The target is UPF0145 protein BJF95_09690, from the Rhizobium/Agrobacterium group.

Target sequence: MILTTSIDIPNRKIDRVVSIVANEVAIGLNIFKDIANNWRGFIGGRSSTSEKALKEARNACLEGLKHEAAEAGANAVIAVNVNYSQISTTGSGDILFIAATGTAVVLQEQ

Starting nanobody, numbered sequentially along the chain: QVQLVESGGGLVQPGGSLRLSCAASGFAIYVVAMGWYRQAPGKQRELVARFGSVFPPNYADSVKGRFTISGDNAKNTVYLQMNSLKPEDTAVYYCNANFNMRSPSYGGYGYWGQGTQVTVSS

A model of the two together, with the target as the first chain:
Amino acid sequence: MILTTSIDIPNRKIDRVVSIVANEVAIGLNIFKDIANNWRGFIGGRSSTSEKALKEARNACLEGLKHEAAEAGANAVIAVNVNYSQISTTGSGDILFIAATGTAVVLQEQ
Amino acid sequence: QVQLVESGGGLVQPGGSLRLSCAASGFAIYVVAMGWYRQAPGKQRELVARFGSVFPPNYADSVKGRFTISGDNAKNTVYLQMNSLKPEDTAVYYCNANFNMRSPSYGGYGYWGQGTQVTVSS
């Protein structure tokens, strides 16, 4: 299934718009102490653990977006937007949220 | 690309213990909801246990206090420790990964393993 941030797909016509689709992934930062520790105590470099966790979360979020689009009868998602946010909790840890939205469409067959 | 492989099933006497493993590939287990489900012959598949990064384990009433779900992020593997097994626990046990965190629905929103048989008999 094609996912794109664009409103168009080159050389493919949109037959119809099906729906808005969305998905979210939440990660507790207390599970990933390296992310929190690297933010405070790291100088001069990147944490590979933090970068890997963000990539995994984004990929899982987009995978769930494809599943929602497929369940709706779509074969592509256009105008995809991905947002990252951090939410403070009343507990001992912050939550990293990744949210994705898009427009589920049916592309014409070639 | 996403694959779930269950193992650790077998035959055990009532009161015995087993530990099931679900090896995941193609994604990290800490970014999705992971769970164990079971299906006995002639019955519908039912939730046994599930957990995620931001919510504690949740268990079916029939297994509370006897079963424990856990994960090892380094091995990308989810476990189900089953203690005090009863004949009614006999079923095929399935691992599930749900990439849509919004819905607890299990029938159309995830990936499933092939299952592992657990048989509890005298």

All structures and binding effects described here are computed, not measured.

## Variant 1: V31I

The binder's Val31, in CDR1, packs against the target's strand residue Ile27 and helix residues Glu56, Ala57 and Ala60. What does the slightly larger isoleucine do here?

Prediction: The variant is predicted to bind far worse than the starting design, and no reliable pose emerges. The space between strand and helix is probably too tight for an extra methylene group.

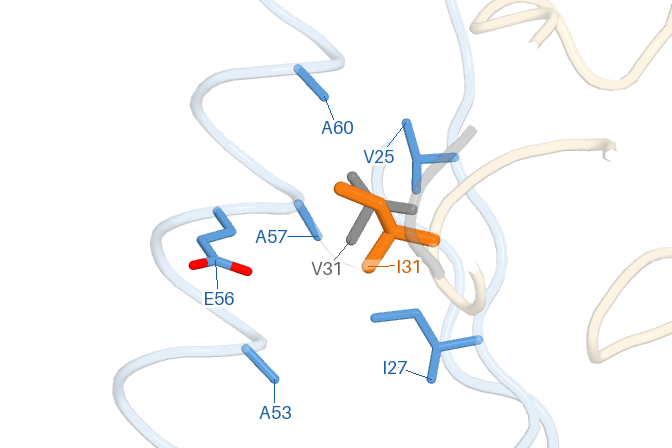
V31I beside target Ile27, Glu56, Ala57 and Ala60, with the old side chain gray, the new one orange and target residues blue. Dashes in these pictures mark polar contacts in a single prediction; the text goes by what most predictions agree on, which may be fewer bonds.

## Variant 2: V32D

Its CDR1 neighbor Val32 only grazes the target's Ala60. How does V32D fare?

Prediction: This is a large predicted loss, with no dependable placement of the binder. Aspartate may bring charge into a nonpolar spot or disturb the loop, so the starting design stays.

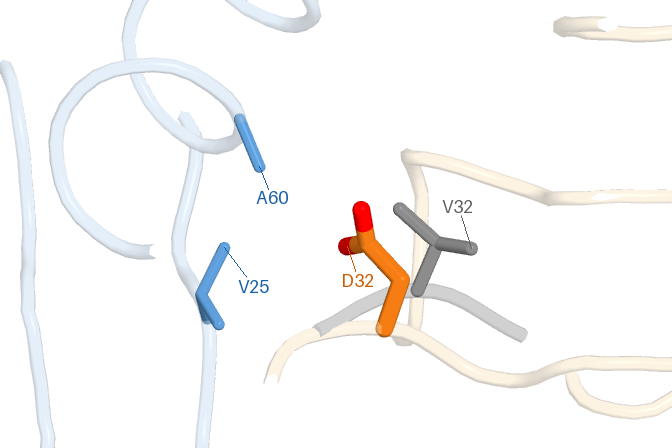
V32D with target Val25 and Ala60.

## Variant 3: Y111L

In CDR3, Tyr111 hydrogen-bonds to the target helix at Glu63 and His67 and packs against His67. What follows from Y111L?

Prediction: The variant ranks lower and is dropped. Leucine keeps no stable contact with the target, probably because it lacks tyrosine's hydroxyl and flat ring.

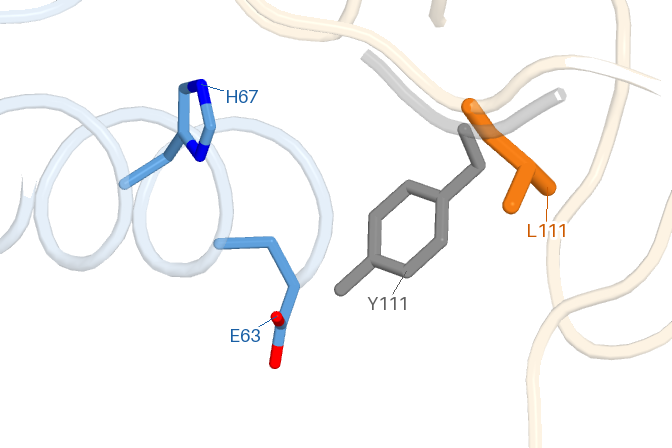
Y111L with target Glu63 and His67.

## Variant 4: N100R

Asn100, in CDR3, lightly brushes the target's Asn23 and Glu68. What happens with arginine in its place?

Prediction: N100R is predicted to bind better and becomes the best design so far. Arg100 lies along the target's Gly64, His67 and Glu68 and forms a salt bridge with Glu71, while the binder's Met101 gains packing on Glu24. A long, positive side chain appears to suit this acidic stretch of helix.

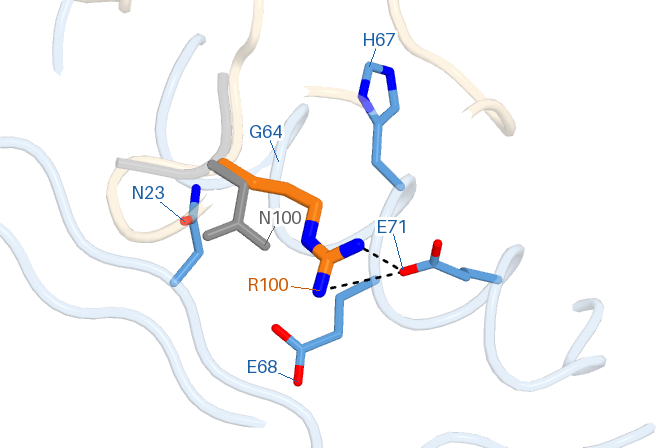
N100R with target Gly64, His67, Glu68 and Glu71.

## Variant 5: S53T and Y106Q

Ser53, in CDR2, packs on the target's Ile27 and hydrogen-bonds to the backbone of Gly28, while Tyr106, in CDR3, has no lasting target contact. What do threonine at 53 and glutamine at 106 change?

Prediction: The variant ranks about level with the best design so far, and neither substitution is kept. Thr53 bonds to the target's Ala26 backbone instead, and Gln106 stays unengaged. One hydrogen bond to the strand may simply stand in for another.

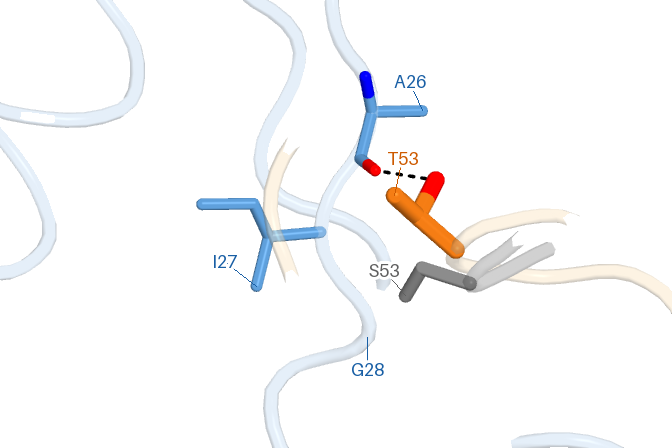
S53T with target Ala26, Ile27 and Gly28.

## Variant 6: M101Q and G107R

In CDR3, Met101 makes a backbone hydrogen bond to the target's Asn23 and packs along Glu24, Val25 and Ala26; Gly107 makes no regular contact. How does the design respond to M101Q with G107R?

Prediction: The pair brings a predicted gain, and both are carried forward. Gln101 only skims the same strand, and Arg107 just reaches the target's Glu71, so the contacts do not explain the result. Added positive charge near an acidic surface may help, but neither substitution is tested alone.

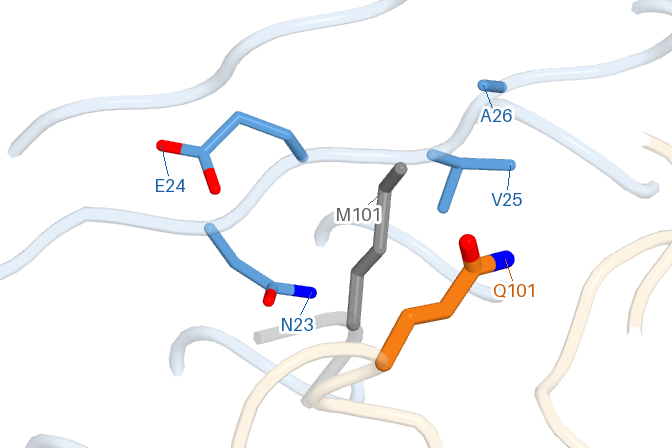
M101Q with target Asn23, Glu24, Val25 and Ala26.

## Variant 7: F99P and R100N

Phe99, in CDR3, packs on the target's Ala60 and Glu63, and its backbone hydrogen-bonds to Asn23. Arg100 rests on the helix and pairs with the target's Glu71. What if they become proline and asparagine?

Prediction: Predicted binding is far worse, and the pair is discarded. Pro99 keeps the backbone bond but trades Ala60 for Gly64, and Asn100 merely brushes Asn23. A new bond from the binder's Gln101 to the target's Ala26 backbone does not compensate. Undoing N100R probably contributes, and losing the aromatic ring may too.

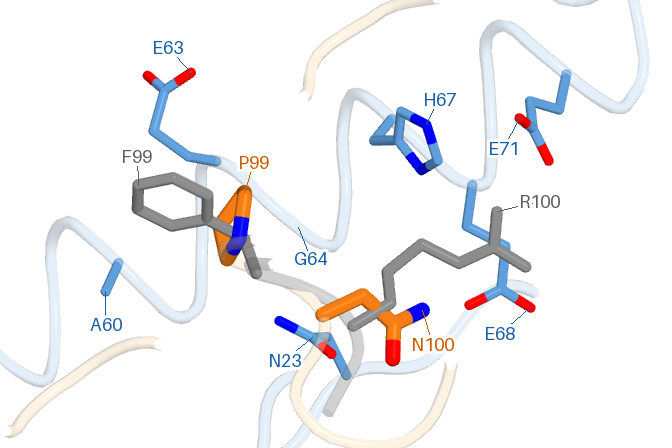
F99P and R100N with target Asn23, Ala60, Glu63, Gly64 and Glu71.

## Variant 8: V31W and F99L

The binder's Val31 sits between the target's Ile27 and the helix, and Phe99 covers Ala60 and Glu63. Where does a variant with tryptophan at 31 and leucine at 99 rank?

Prediction: It ranks far below the best design so far and has no trustworthy pose. Since even isoleucine is poorly tolerated at 31, crowding by tryptophan is likely, though F99L may share the cost.

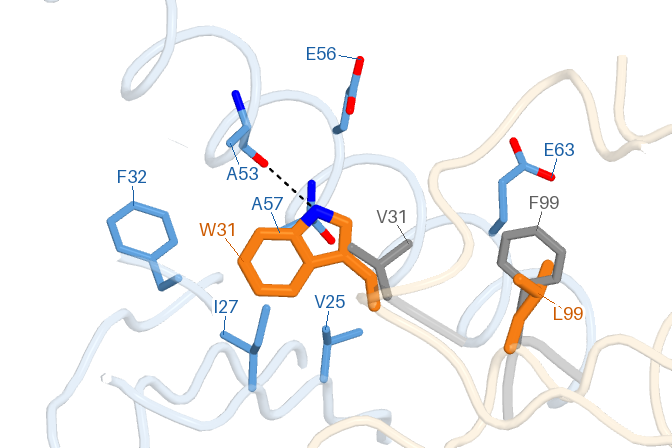
V31W and F99L with target Ile27, Glu56, Ala57 and Glu63.

## Variant 9: S53T and F99L

The binder's Ser53 bonds to the target's Gly28 backbone, and Phe99 lies on Ala60 and Glu63. What comes of combining S53T with F99L?

Prediction: A large predicted loss results, and neither is kept. Thr53 again switches to Ala26, while Leu99 retains the backbone bond to Asn23 but moves from Ala60 toward Gly64. The binder's Tyr30 also loses its packing on Ile27, as does Arg100 on Gly64. Because S53T appears in the neutral variant 5, the missing phenylalanine ring is the likelier cause.

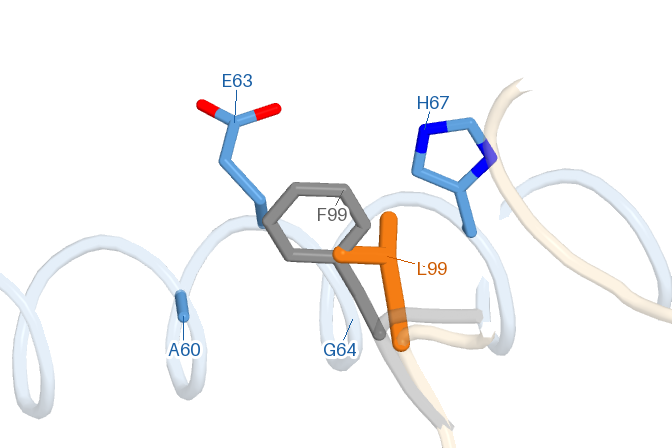
F99L with target Ala60, Glu63, Gly64 and His67.

## Variant 10: R102F and Y109K

In CDR3, Arg102 forms a salt bridge with the target's Glu24, and Tyr109 packs on Glu71. What is the effect of R102F together with Y109K?

Prediction: The variant ranks higher and is now the best design so far. Phe102 packs along the target's Glu24, Val25 and Ala26, and Lys109 forms a salt bridge with Glu71. The binder's Arg100 adds a salt bridge to Glu68, and Tyr106 settles against His67. An aromatic ring on the strand and a positive charge by the helix both make chemical sense, though this variant cannot separate them.

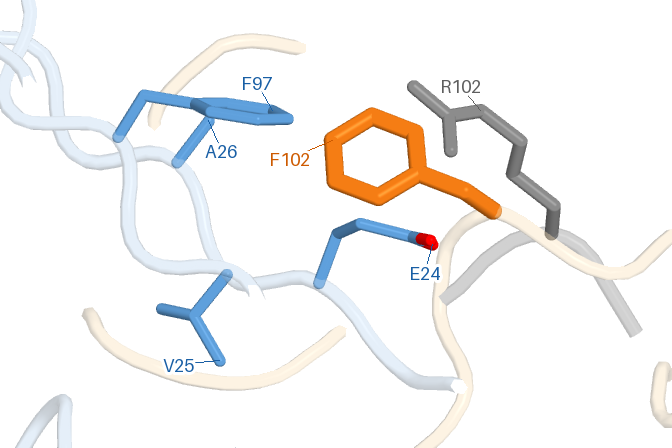
R102F with target Glu24, Val25, Ala26 and Phe97.

## Variant 11: A28T and Y106F

Ala28, in CDR1, packs on the target's Glu56 and bonds to it through its own backbone. The binder's Tyr106 now hydrogen-bonds to His67 and packs on His67 and Glu71. What do A28T and Y106F do?

Prediction: They are predicted to bind far worse as a pair and are dropped. Thr28 still packs on and hydrogen-bonds to Glu56, but Phe106 loses its hold on the target. The tyrosine hydroxyl may anchor that ring, although a cost from the bulkier threonine remains possible.

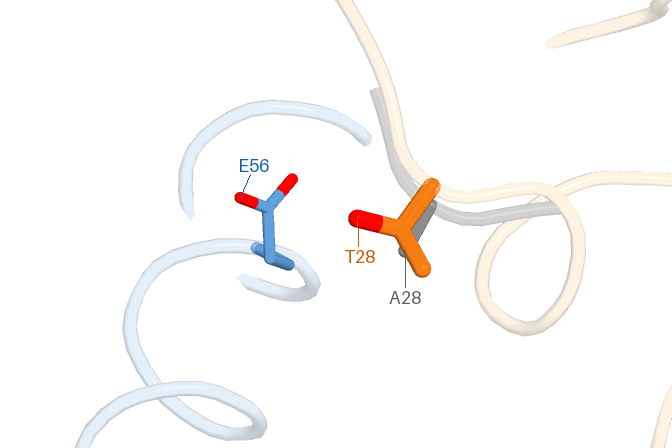
A28T with target Glu56.

## Variant 12: K109G

The binder's Lys109 forms a salt bridge with the target's Glu71. What happens when glycine removes the side chain?

Prediction: The ranking is essentially unchanged, and Lys109 stays. Gly109 makes no persistent contact, and packing slips between the binder's Tyr30, Phe102 and Tyr106 and the target's Phe32, Val25 and His67, respectively. The salt bridge seems dispensable, perhaps because Arg100 already pairs with Glu71.

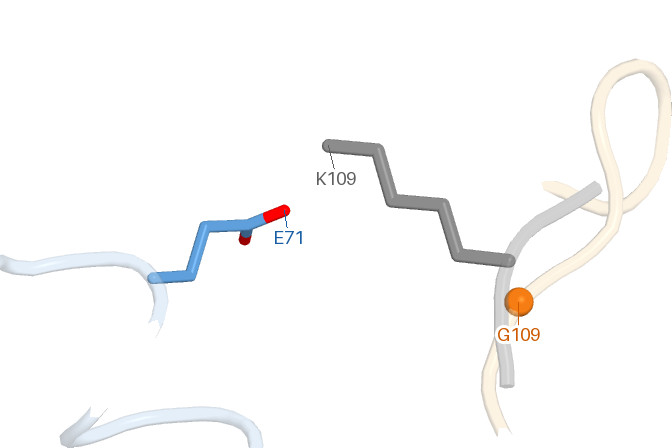
K109G with target Glu71.

## Variant 13: Y30K and S53D

Tyr30, in CDR1, packs among the target's Ile27, Ile31, Phe32 and Ala53, and the binder's Ser53 bonds to the Gly28 backbone. How do lysine at 30 and aspartate at 53 fare?

Prediction: The variant ranks far lower and is set aside. The binder shifts, Lys30 finds no stable partner, and Ala28 loses its contacts with the target's Glu56, though Asp53 keeps the Gly28 bond. Taking the ring off a hydrophobic patch is a plausible cause, and the new negative charge may add to it.

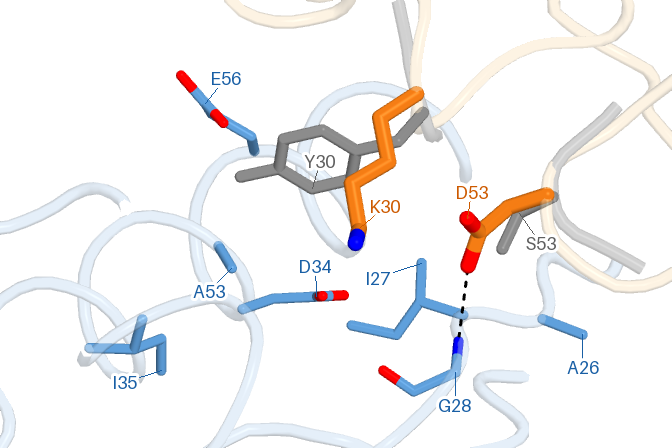
Y30K and S53D with target Ile27, Gly28, Ala53 and Glu56.

## Variant 14: F102E

The binder's Phe102 lies across the target's Glu24, Val25 and Ala26. What does glutamate do in this position?

Prediction: The predicted loss is large, so Phe102 remains. Glu102 makes no sustained contact, and the binder's Tyr30 and Tyr106 lose packing on Phe32 and His67. Glutamate probably covers the strand poorly and is repelled by the target's Glu24, with which the original arginine could pair.

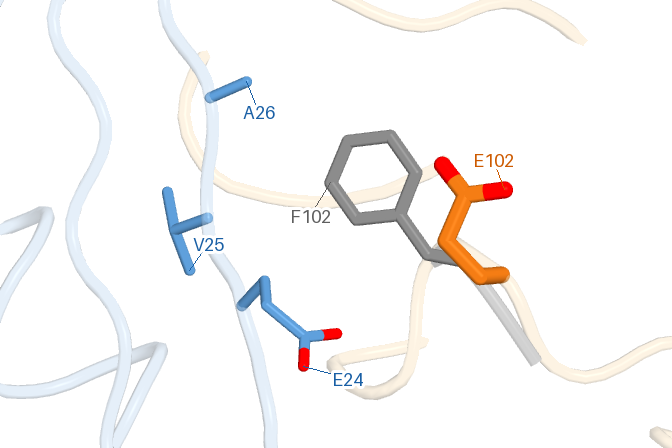
F102E with target Glu24, Val25 and Ala26.

## Variant 15: F102W and Y106W

The binder's Phe102 packs on the target strand, while Tyr106 engages His67 and Glu71 on the helix. What if both become tryptophan?

Prediction: This variant is predicted to bind worse and is not kept. Trp102 covers the same strand residues, but Trp106 has no steady partner. That points tentatively to position 106, where tryptophan, like phenylalanine, lacks the hydroxyl.

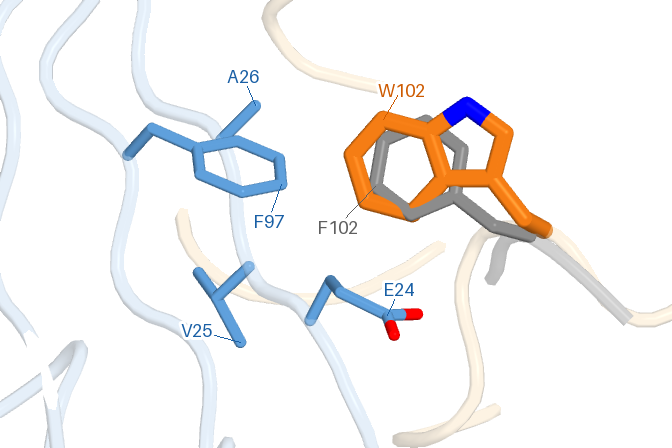
F102W with target Glu24, Val25, Ala26 and Phe97.

## Variant 16: F27Y and S53W

Phe27, in CDR1, makes only glancing contact with the target's Glu56, and the binder's Ser53 bonds to the Gly28 backbone. How does F27Y with S53W compare?

Prediction: It falls far down the ranking, with no credible pose, and is dropped. Tryptophan probably cannot fit where serine meets the strand, although the effect of Tyr27 cannot be separated out.

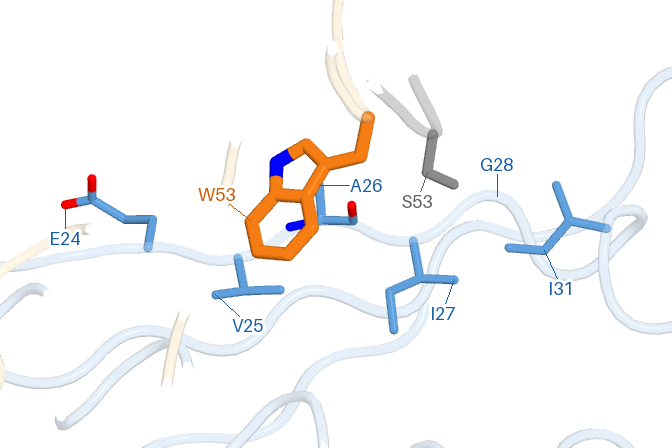
S53W, laid onto the earlier design's pose, with target Ala26, Ile27 and Gly28.

## Variant 17: F27L and Y30R

The binder's Phe27 grazes the target's Glu56, and Tyr30 fills the patch formed by Ile27, Ile31, Phe32 and Ala53. What results from leucine at 27 and arginine at 30?

Prediction: The outcome is a large predicted loss, and neither is kept. Arg30 forms a salt bridge with Glu56, but Leu27 is out of contact and the pose moves. The binder's Ala28 loses its backbone bond to Glu56, and Arg100 and Tyr106 lose packing on Glu68 and His67. As with Y30K, a charge seems a poor replacement for the ring, though Leu27 may also unsettle CDR1.

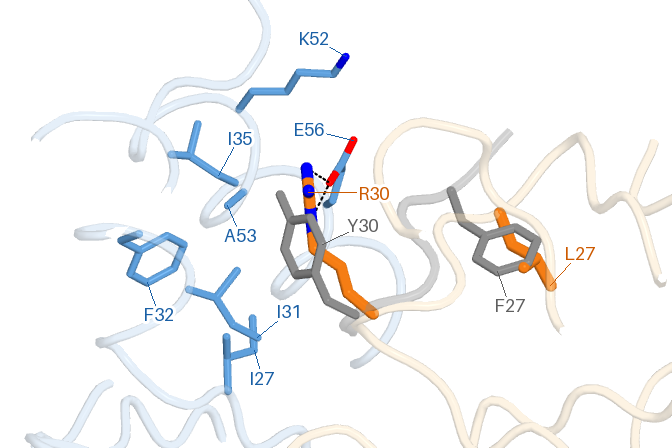
Y30R and F27L with target Ile27, Ile31, Phe32, Ala53 and Glu56.

## What the predictions favor

The best design overall is variant 10, carrying N100R, M101Q, R102F, G107R and Y109K. It is predicted to bind far better than the starting design, with a confidently modelled interface.

Final sequence: QVQLVESGGGLVQPGGSLRLSCAASGFAIYVVAMGWYRQAPGKQRELVARFGSVFPPNYADSVKGRFTISGDNAKNTVYLQMNSLKPEDTAVYYCNANFRQFSPSYRGKGYWGQGTQVTVSS

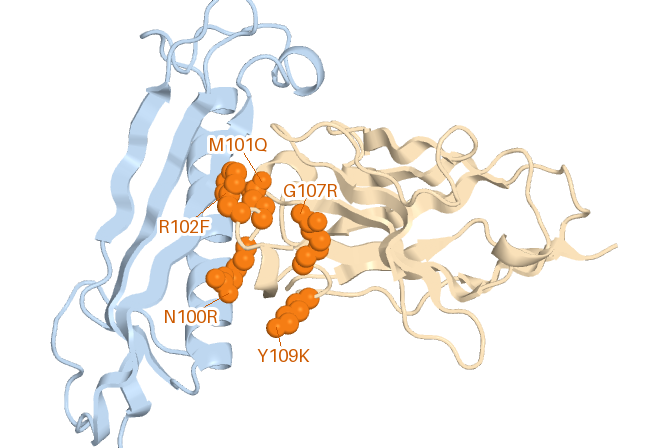
The final complex, with the target pale blue, the binder pale orange and side chains that differ from the start as orange spheres.

Where the target's strand meets its helix, the predictions favor a close, largely nonpolar fit: valine at binder positions 31 and 32, and aromatic Tyr30 and Phe99 on the patches around Phe32 and Ala60. The binder's Ala28 holds the target's Glu56. Along the strand, they favor a small hydrogen-bonding residue at 53, Val54 against Ala26 and Ile27, and a ring at 102.

The acidic end of the helix suits arginine at binder position 100, which reaches Glu68 and Glu71, whereas the charge at 109 appears optional. Tyrosine is favored at 111 and, less certainly, at 106, both hydrogen-bonding to the target's His67.

The predictions argue against extra bulk at 31 and negative charge at 32 or 102. From paired substitutions, they also suggest avoiding a large residue at 53, a charged one at 30, and the loss of the ring at 99.